# Nanobody edits at a strand and helix surface of BrxF

BrxF is a P-loop-containing protein of the BREX-3 system in Clostridia, and the sequence used here may represent one domain of it. The site lay mainly near its N-terminus, along a strand and the neighbouring loops and helices. The binder was a 123-residue nanobody, numbered sequentially along its chain. All structures and binding outcomes were computed, and would need confirming by experiment.

Target sequence: MKEKVMGATFKFSSMNKVEIEKLMKPLILCVRQDKITSYISEYNVLSVNGLLSKNLLRYEFDKRSIFITDEFNKIIDNINDPILIKDFEILFDPAFQLDVLKLFIMANRKKRVTVLWCGKYKNGRLIFAEPEYEDYKSYNISDYDISCIV

Starting nanobody: QVQLQESGGGLVQAGGSLRVSCAASGRTSSIKIMAWFRQAPGKEREFLAAMNSVGDTLYGDSVRGRFTISRDYAKNSVDLQLDGLRPEDTAVYYCAADTANILTVEPEDYDYWGQGTQVTVSS

This is the structural model for those sequences.
Amino acid sequence: MKEKVMGATFKFSSMNKVEIEKLMKPLILCVRQDKITSYISEYNVLSVNGLLSKNLLRYEFDKRSIFITDEFNKIIDNINDPILIKDFEILFDPAFQLDVLKLFIMANRKKRVTVLWCGKYKNGRLIFAEPEYEDYKSYNISDYDISCIV
Amino acid sequence: QVQLQESGGGLVQAGGSLRVSCAASGRTSSIKIMAWFRQAPGKEREFLAAMNSVGDTLYGDSVRGRFTISRDYAKNSVDLQLDGLRPEDTAVYYCAADTANILTVEPEDYDYWGQGTQVTVSS
């Protein structure tokens, strides 16, 4: 059946017409931060890399992949919504084997989550890194229950 | 390759309702977004509403709460229900479609256009 969940993509010029409060899915921003300042001015910013890395230090190196999802969720639990997630390249480390978009979808079930994408958008895909790197990822937006601004 | 045909326009009194429909033919499986615009004489084309294939919608500010975009799967059409009509809603109403799966208010982003249907609202 072809009408399974598909991500929605909106042009940036349409952002002020998106009813963000009614979205049941995370909002992924694939635009420069300076273009969206007025839209996110009241958001509680979560910069993930440093905080998550610090929290993982209490685990042995080979145990970190077991606990990273729990530690990420604890960070989300301690921040009031609406949340802007940025600086999350650590989540793409191949040792963790995470589906990063699914992690954001699950977080959005508990709190209003908006994500400033740390890669690029191309042809219906969210992309992190380049194909020659071990942390490269390419997500087909239509496979995920997300909303993207491009 | 894709042809769009509007129907349902006409004359209606202020406060009334009208339903306009857009039927697509040709290679319709490639269509990802359908939208409605309108253009009054001497005005620029105005975005009204858009819908993707799974029912996500986008509305123009001037029509939010009054107009409703919907899909009729049996007729393979996208309809716009026009409620609370006012004389300033008088315009030619155009259906548009695009194959990129990006909801947009920009008319230049839509590759396919219908011929339009006239809606006239009398006071």

Initially, the binder's CDR3 ran along target T9 to S14, CDR2 lay against target M6, A8, F10 and K17, and framework residues D61 and R64 formed salt bridges with target K17 and E19, respectively. Each design was compared with the parent sequence, meaning the best one up to that point.

## 1. I102->W

If I102->W was made in CDR3, binding was predicted to be far poorer. I102 had nestled against target T9, F10, K11, Y121 and V150, whereas the variant could not be placed reliably. The indole ring was probably too large for this space.

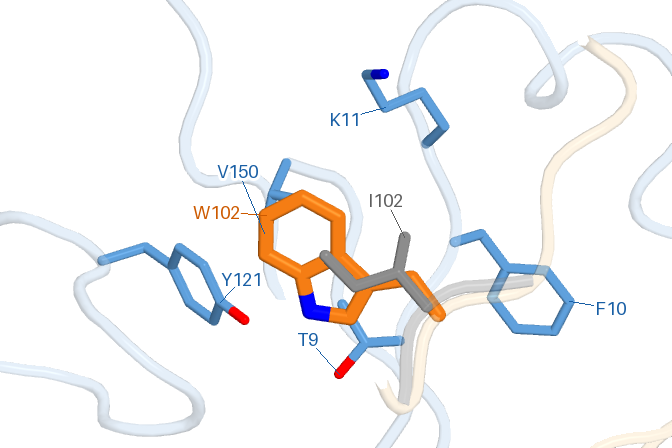
I102->W overlaid on the parent pose near target F10, Y121 and V150, with the old side chain gray, the new one orange and target residues blue. In every panel, a dashed line is a polar contact in that particular model; the text follows the consensus of the predictions, so the two can differ.

## 2. T104->Y

Against the parent sequence, T104->Y in CDR3 was predicted to give a much poorer binder. T104 had rested on target K11, and tyrosine yielded no dependable model of the complex. A large ring may fit badly beside the target strand.

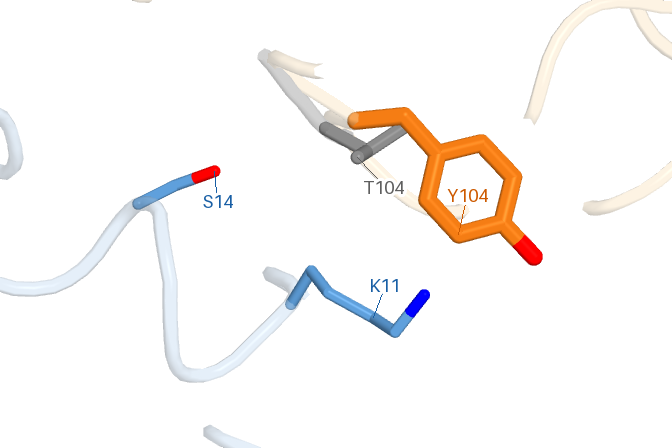
T104->Y overlaid on the parent pose, with target K11 and S14.

## 3. N101->Y

With N101->Y in CDR3, computed binding came out far weaker than for the parent sequence. N101 had only grazed target T9, so lost contacts did not explain why the variant lacked a convincing binding mode.

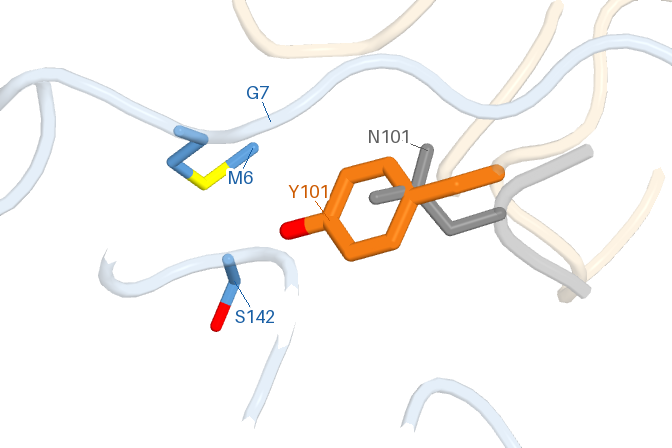
N101->Y overlaid on the parent pose, with target M6, G7 and S142.

## 4. N101->T

If N101->T was made instead, binding was again expected to be far poorer, and the placement was uncertain. Threonine is small, so bulk could not explain both results. Asparagine may have supported the shape of CDR3, which would matter more than its faint contact with target T9.

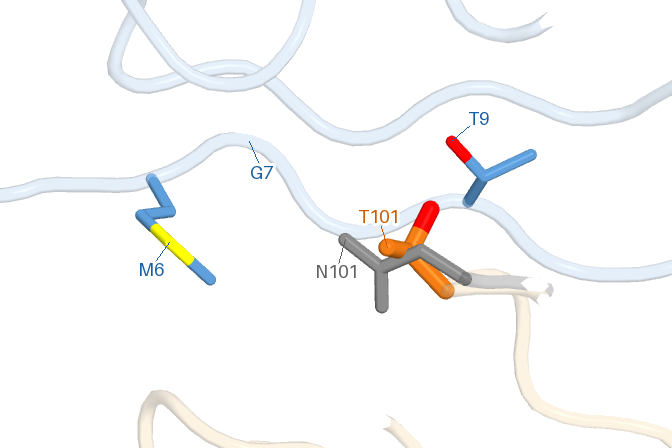
N101->T overlaid on the parent pose, with target M6, G7 and T9.

## 5. S53->K, T104->I and V105->T

Against the parent sequence, S53->K in CDR2 with T104->I and V105->T in CDR3 was predicted to give a much poorer binder. S53 had made no lasting contact, T104 had touched target K11, and V105 had lain against target S14 with a backbone hydrogen bond. No reliable complex emerged, and the edits' effects could not be separated.

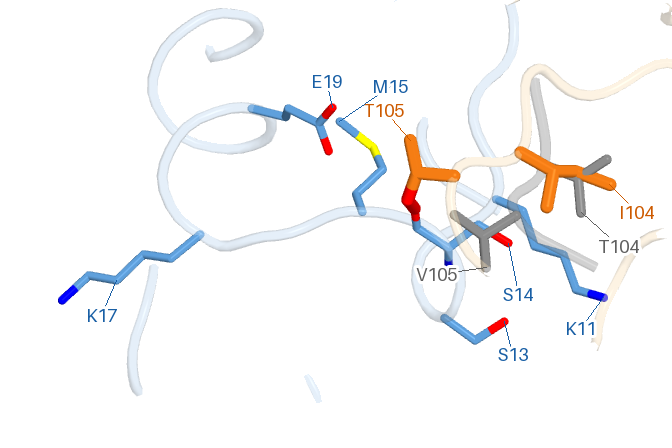
V105->T and T104->I, with target K11, S13 and S14.

## 6. V54->G

With V54->G in CDR2, predicted binding came out far stronger than for the parent sequence. Valine had leaned on target M6, while glycine merely brushed target V5, so the contacts did not account for the gain. Glycine may have eased crowding or allowed a more favourable turn. The edit was carried forward.

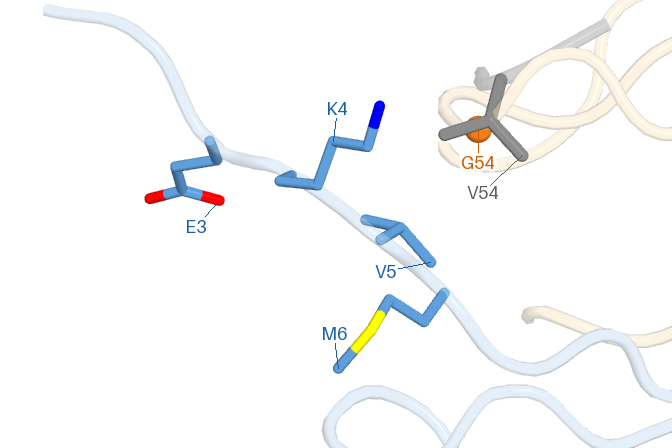
V54->G, with target E3, K4, V5 and M6.

## 7. D56->N, L58->F and L103->I

If D56->N and L58->F in CDR2 were combined with L103->I in CDR3, binding was predicted to be far poorer. N56 stayed against target A8 but lacked the salt bridge that D56 had made with target K25 in this parent. F58 reached beyond target F10 to F12, E19 and L23, while I103 preserved the backbone bonds to target T9 and K11 and the contact with F10.

The binder shifted, and its R64 lost the salt bridge to target E19. Broader packing apparently did not offset the lost charge pairs, although no single edit could be blamed.

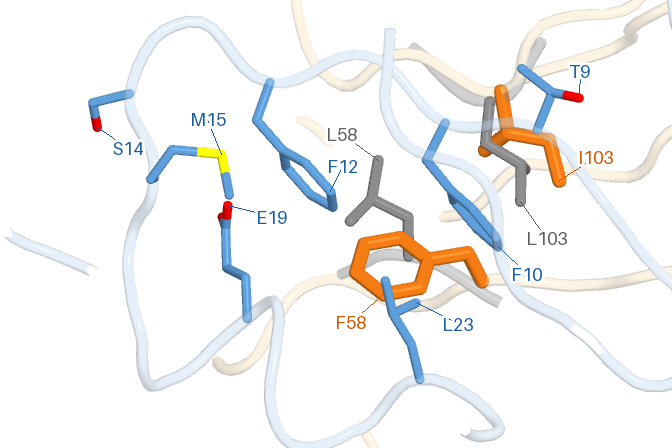
L58->F and L103->I, with target F10, F12, E19 and L23.

## 8. I102->V

Against the parent sequence, I102->V was predicted to leave binding essentially unchanged. Valine still met target T9, F10 and K11 but fell short of Y121 and V150, while binder T104 gained a hydrogen bond to target S14. The position seemed to tolerate slight shortening far better than enlargement to tryptophan. Isoleucine was retained.

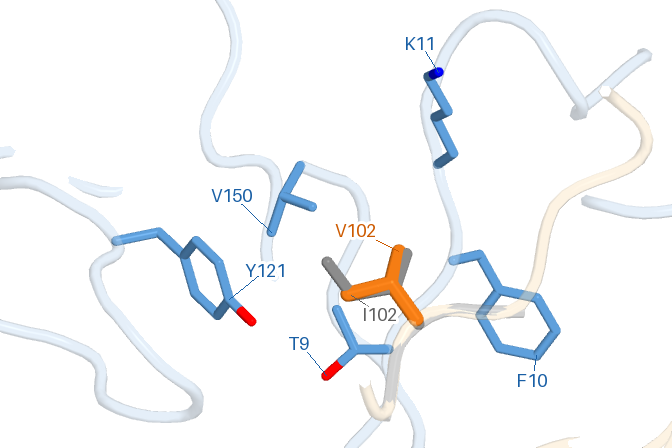
I102->V, with target T9, F10, K11, Y121 and V150.

## 9. V105->N

With V105->N, modelled binding came out stronger than for the parent sequence. Asparagine kept valine's packing and backbone bond with target S14 and added further hydrogen bonding to it. A polar amide plausibly suited this serine better than a hydrocarbon side chain did. The edit joined the parent sequence.

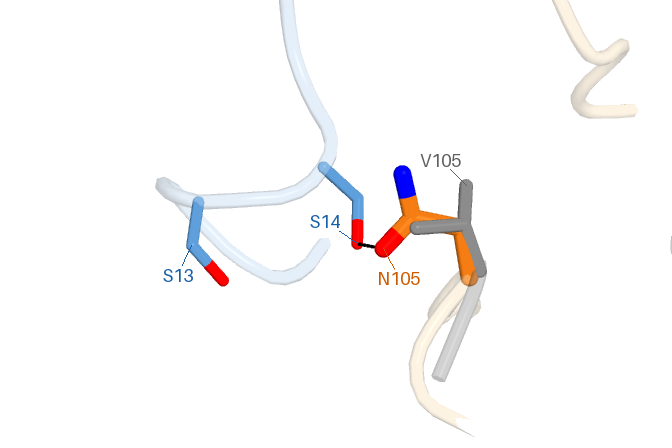
V105->N, with target S13 and S14.

## 10. D56->T, L58->I and L103->F

If D56->T, L58->I and L103->F were made together, binding was expected to be far poorer. T56 lost the salt bridge to target K25 and scarcely reached A8, and position 58 exchanged contact with target E19 for F10. F103 kept the backbone pairing and lay against target A8 as well as F10. Binder T104 gained a hydrogen bond to target S14, but binder R64 left target V18. As in design 7, removing the D56 charge may have contributed, but this was not isolated.

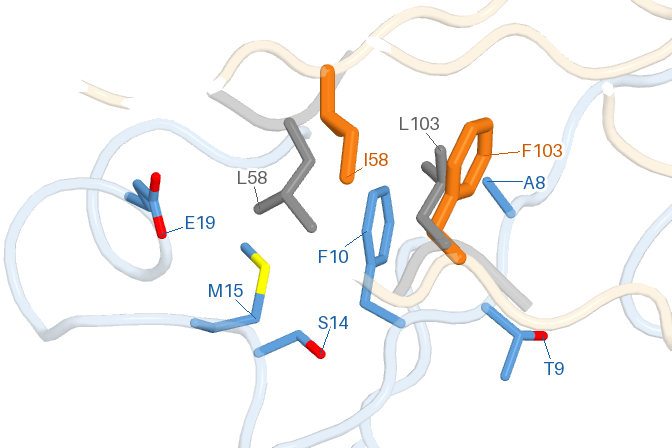
L103->F and L58->I, with target A8, F10 and E19.

## 11. A100->S

Against the parent sequence, A100->S in CDR3 was predicted to give a comparable binder. Neither residue engaged the target consistently, so the hydroxyl apparently found no partner there. Alanine was retained.

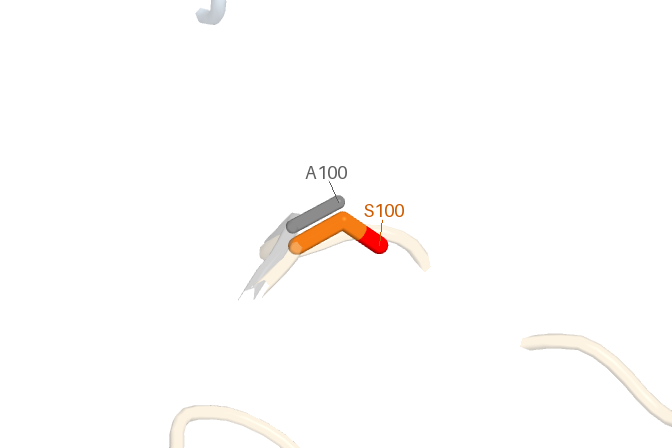
A100->S, with no target residue near enough to be drawn.

## 12. G55->S

With G55->S in CDR2, computed binding came out about equal to that of the parent sequence. Both residues stayed clear of the target, and the loop appeared to accept a small side chain. The edit was not adopted from this design.

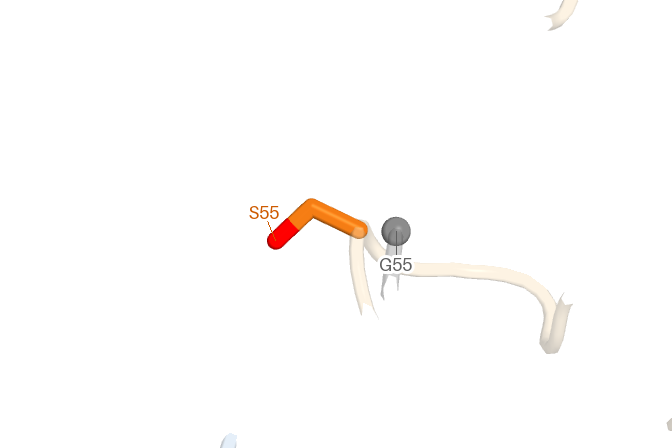
G55->S, with no target residue close enough to show.

## 13. N52->F, D56->N and Y59->R

If N52->F, D56->N and Y59->R were made in CDR2, binding was predicted to be far poorer. N52 had grazed target A8, Y59 had grazed target E19 and K22, and D56 had touched target A8 and paired with K25. The variant had no trustworthy placement. Added bulk, lost negative charge or an arginine near target K22 could each have contributed.

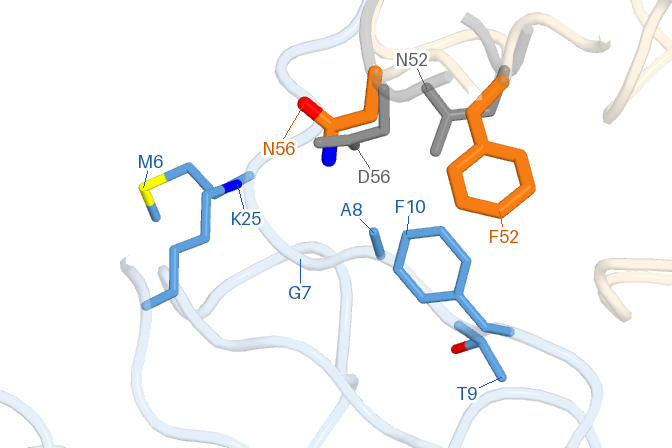
D56->N and N52->F overlaid on the parent pose, with target A8, F10 and K25.

## 14. I102->V, E106->Y and D109->L

Against the parent sequence, I102->V, E106->Y and D109->L in CDR3 were predicted to give a much poorer binder, and no reliable complex emerged. D109 had formed a salt bridge with target K11, and E106 had lightly touched target K11 and S13. Since I102->V alone had been tolerated, replacing the acidic residues beside this lysine was the likelier cause.

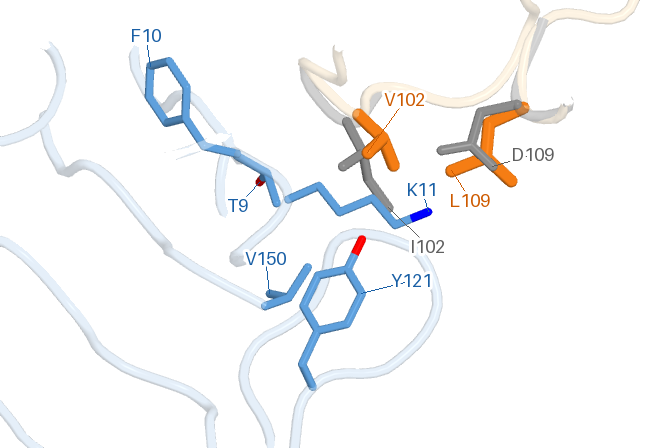
I102->V and D109->L overlaid on the parent pose, with target K11, Y121 and V150.

## 15. S53->R, G55->S and D98->T

With S53->R and G55->S in CDR2 and D98->T in CDR3, predicted binding came out stronger than for the parent sequence. Where S53 had skimmed target V5, arginine lay against target E3 and formed a salt bridge with it. S55 brushed target K2, framework residue Y73 gained contact with target M1, and position 98 remained off the interface. Closer engagement of the target's N-terminus may have helped, but no edit could be credited alone. All three were carried forward.

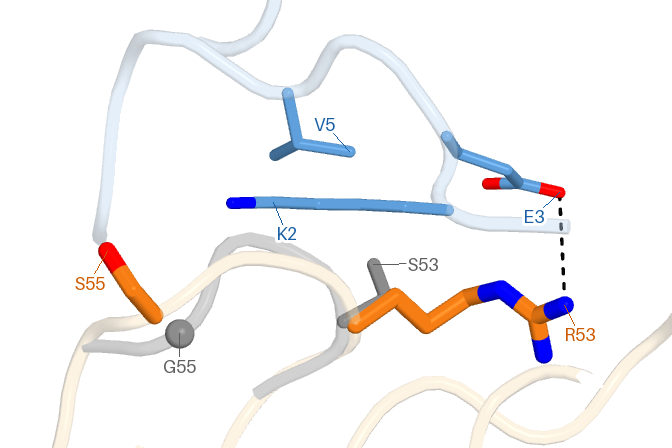
S53->R and G55->S, with target K2, E3 and V5.

## 16. R53->S

If the reversion R53->S was made, binding was expected to be comparable. Serine replaced the packing and salt bridge at target E3 with a hydrogen bond. The preceding gain therefore seemed not to require arginine, although the parent sequence kept it.

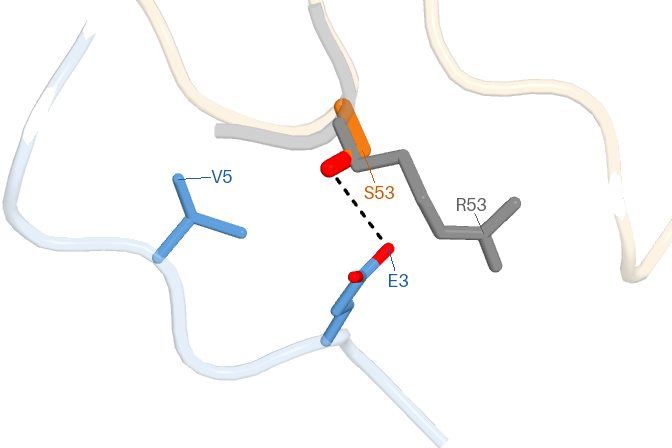
R53->S, with target E3 and V5.

## 17. N105->P

Against the parent sequence, N105->P was predicted to give a much poorer binder. Proline still touched target S14 but made no hydrogen bonds to it, and binder R64 lost contact with target V18. Proline lacks both a backbone NH and a polar side chain, which probably explained the missing bonds.

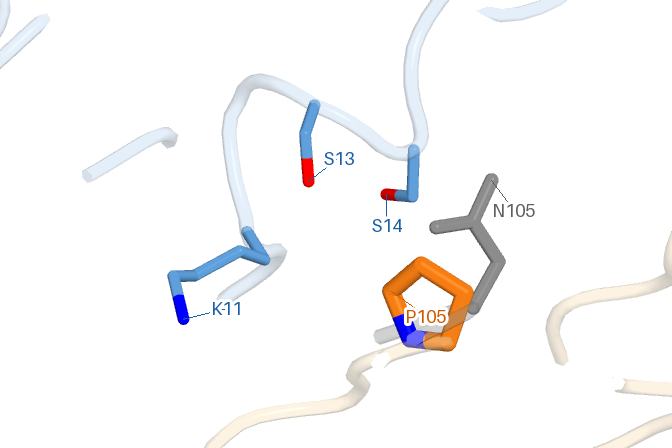
N105->P, with target K11, S13 and S14.

## 18. N52->W

With N52->W, computed binding came out far weaker than for the parent sequence. N52 had only skimmed target A8, yet the variant could not be positioned with confidence. Together with phenylalanine in design 13, this suggested little room for an aromatic ring.

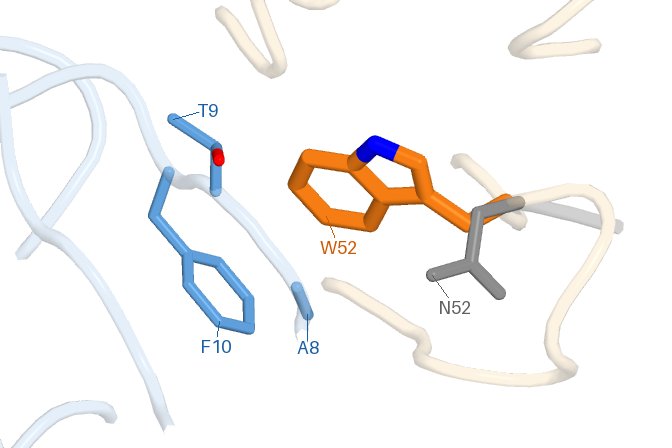
N52->W overlaid on the parent pose, with target A8, T9 and F10.

## The resulting nanobody

Design 15 was the best overall, carrying S53->R, V54->G, G55->S, D98->T and V105->N. Its interface was modelled with confidence, and it was predicted to bind far better than the starting nanobody.

Final sequence: QVQLQESGGGLVQAGGSLRVSCAASGRTSSIKIMAWFRQAPGKEREFLAAMNRGSDTLYGDSVRGRFTISRDYAKNSVDLQLDGLRPEDTAVYYCAATTANILTNEPEDYDYWGQGTQVTVSS

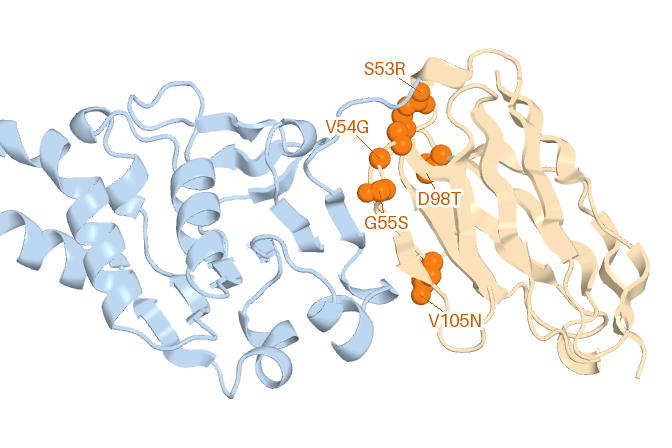
The final complex, with the target pale blue, the binder pale orange and side chains that differ from the start as orange spheres.

## What the predictions favoured

The predictions favoured a CDR3 laid along the target strand, with binder L103 pairing through its backbone with target T9 and K11. They favoured a medium aliphatic side chain at binder 102, facing target F10, Y121 and V150, and asparagine at 105 for hydrogen bonding to target S14. Acidic binder residues E106 and D109 complemented target K11.

Around this core, glycine was preferred at binder 54, and either arginine or serine at 53 served target E3. Binder D56 and L58 met target A8 and E19, respectively, while framework residues D61, R64 and Y73 engaged target N16, E19 and M1.

The predictions argued against large aromatics at binder 52, 102 and 104, proline at 105, and either tested replacement of N101, despite its slight contact. Combinations that removed the acidic side chain at binder 56, or those at 106 and 109, were also disfavoured, though their individual contributions remained unresolved.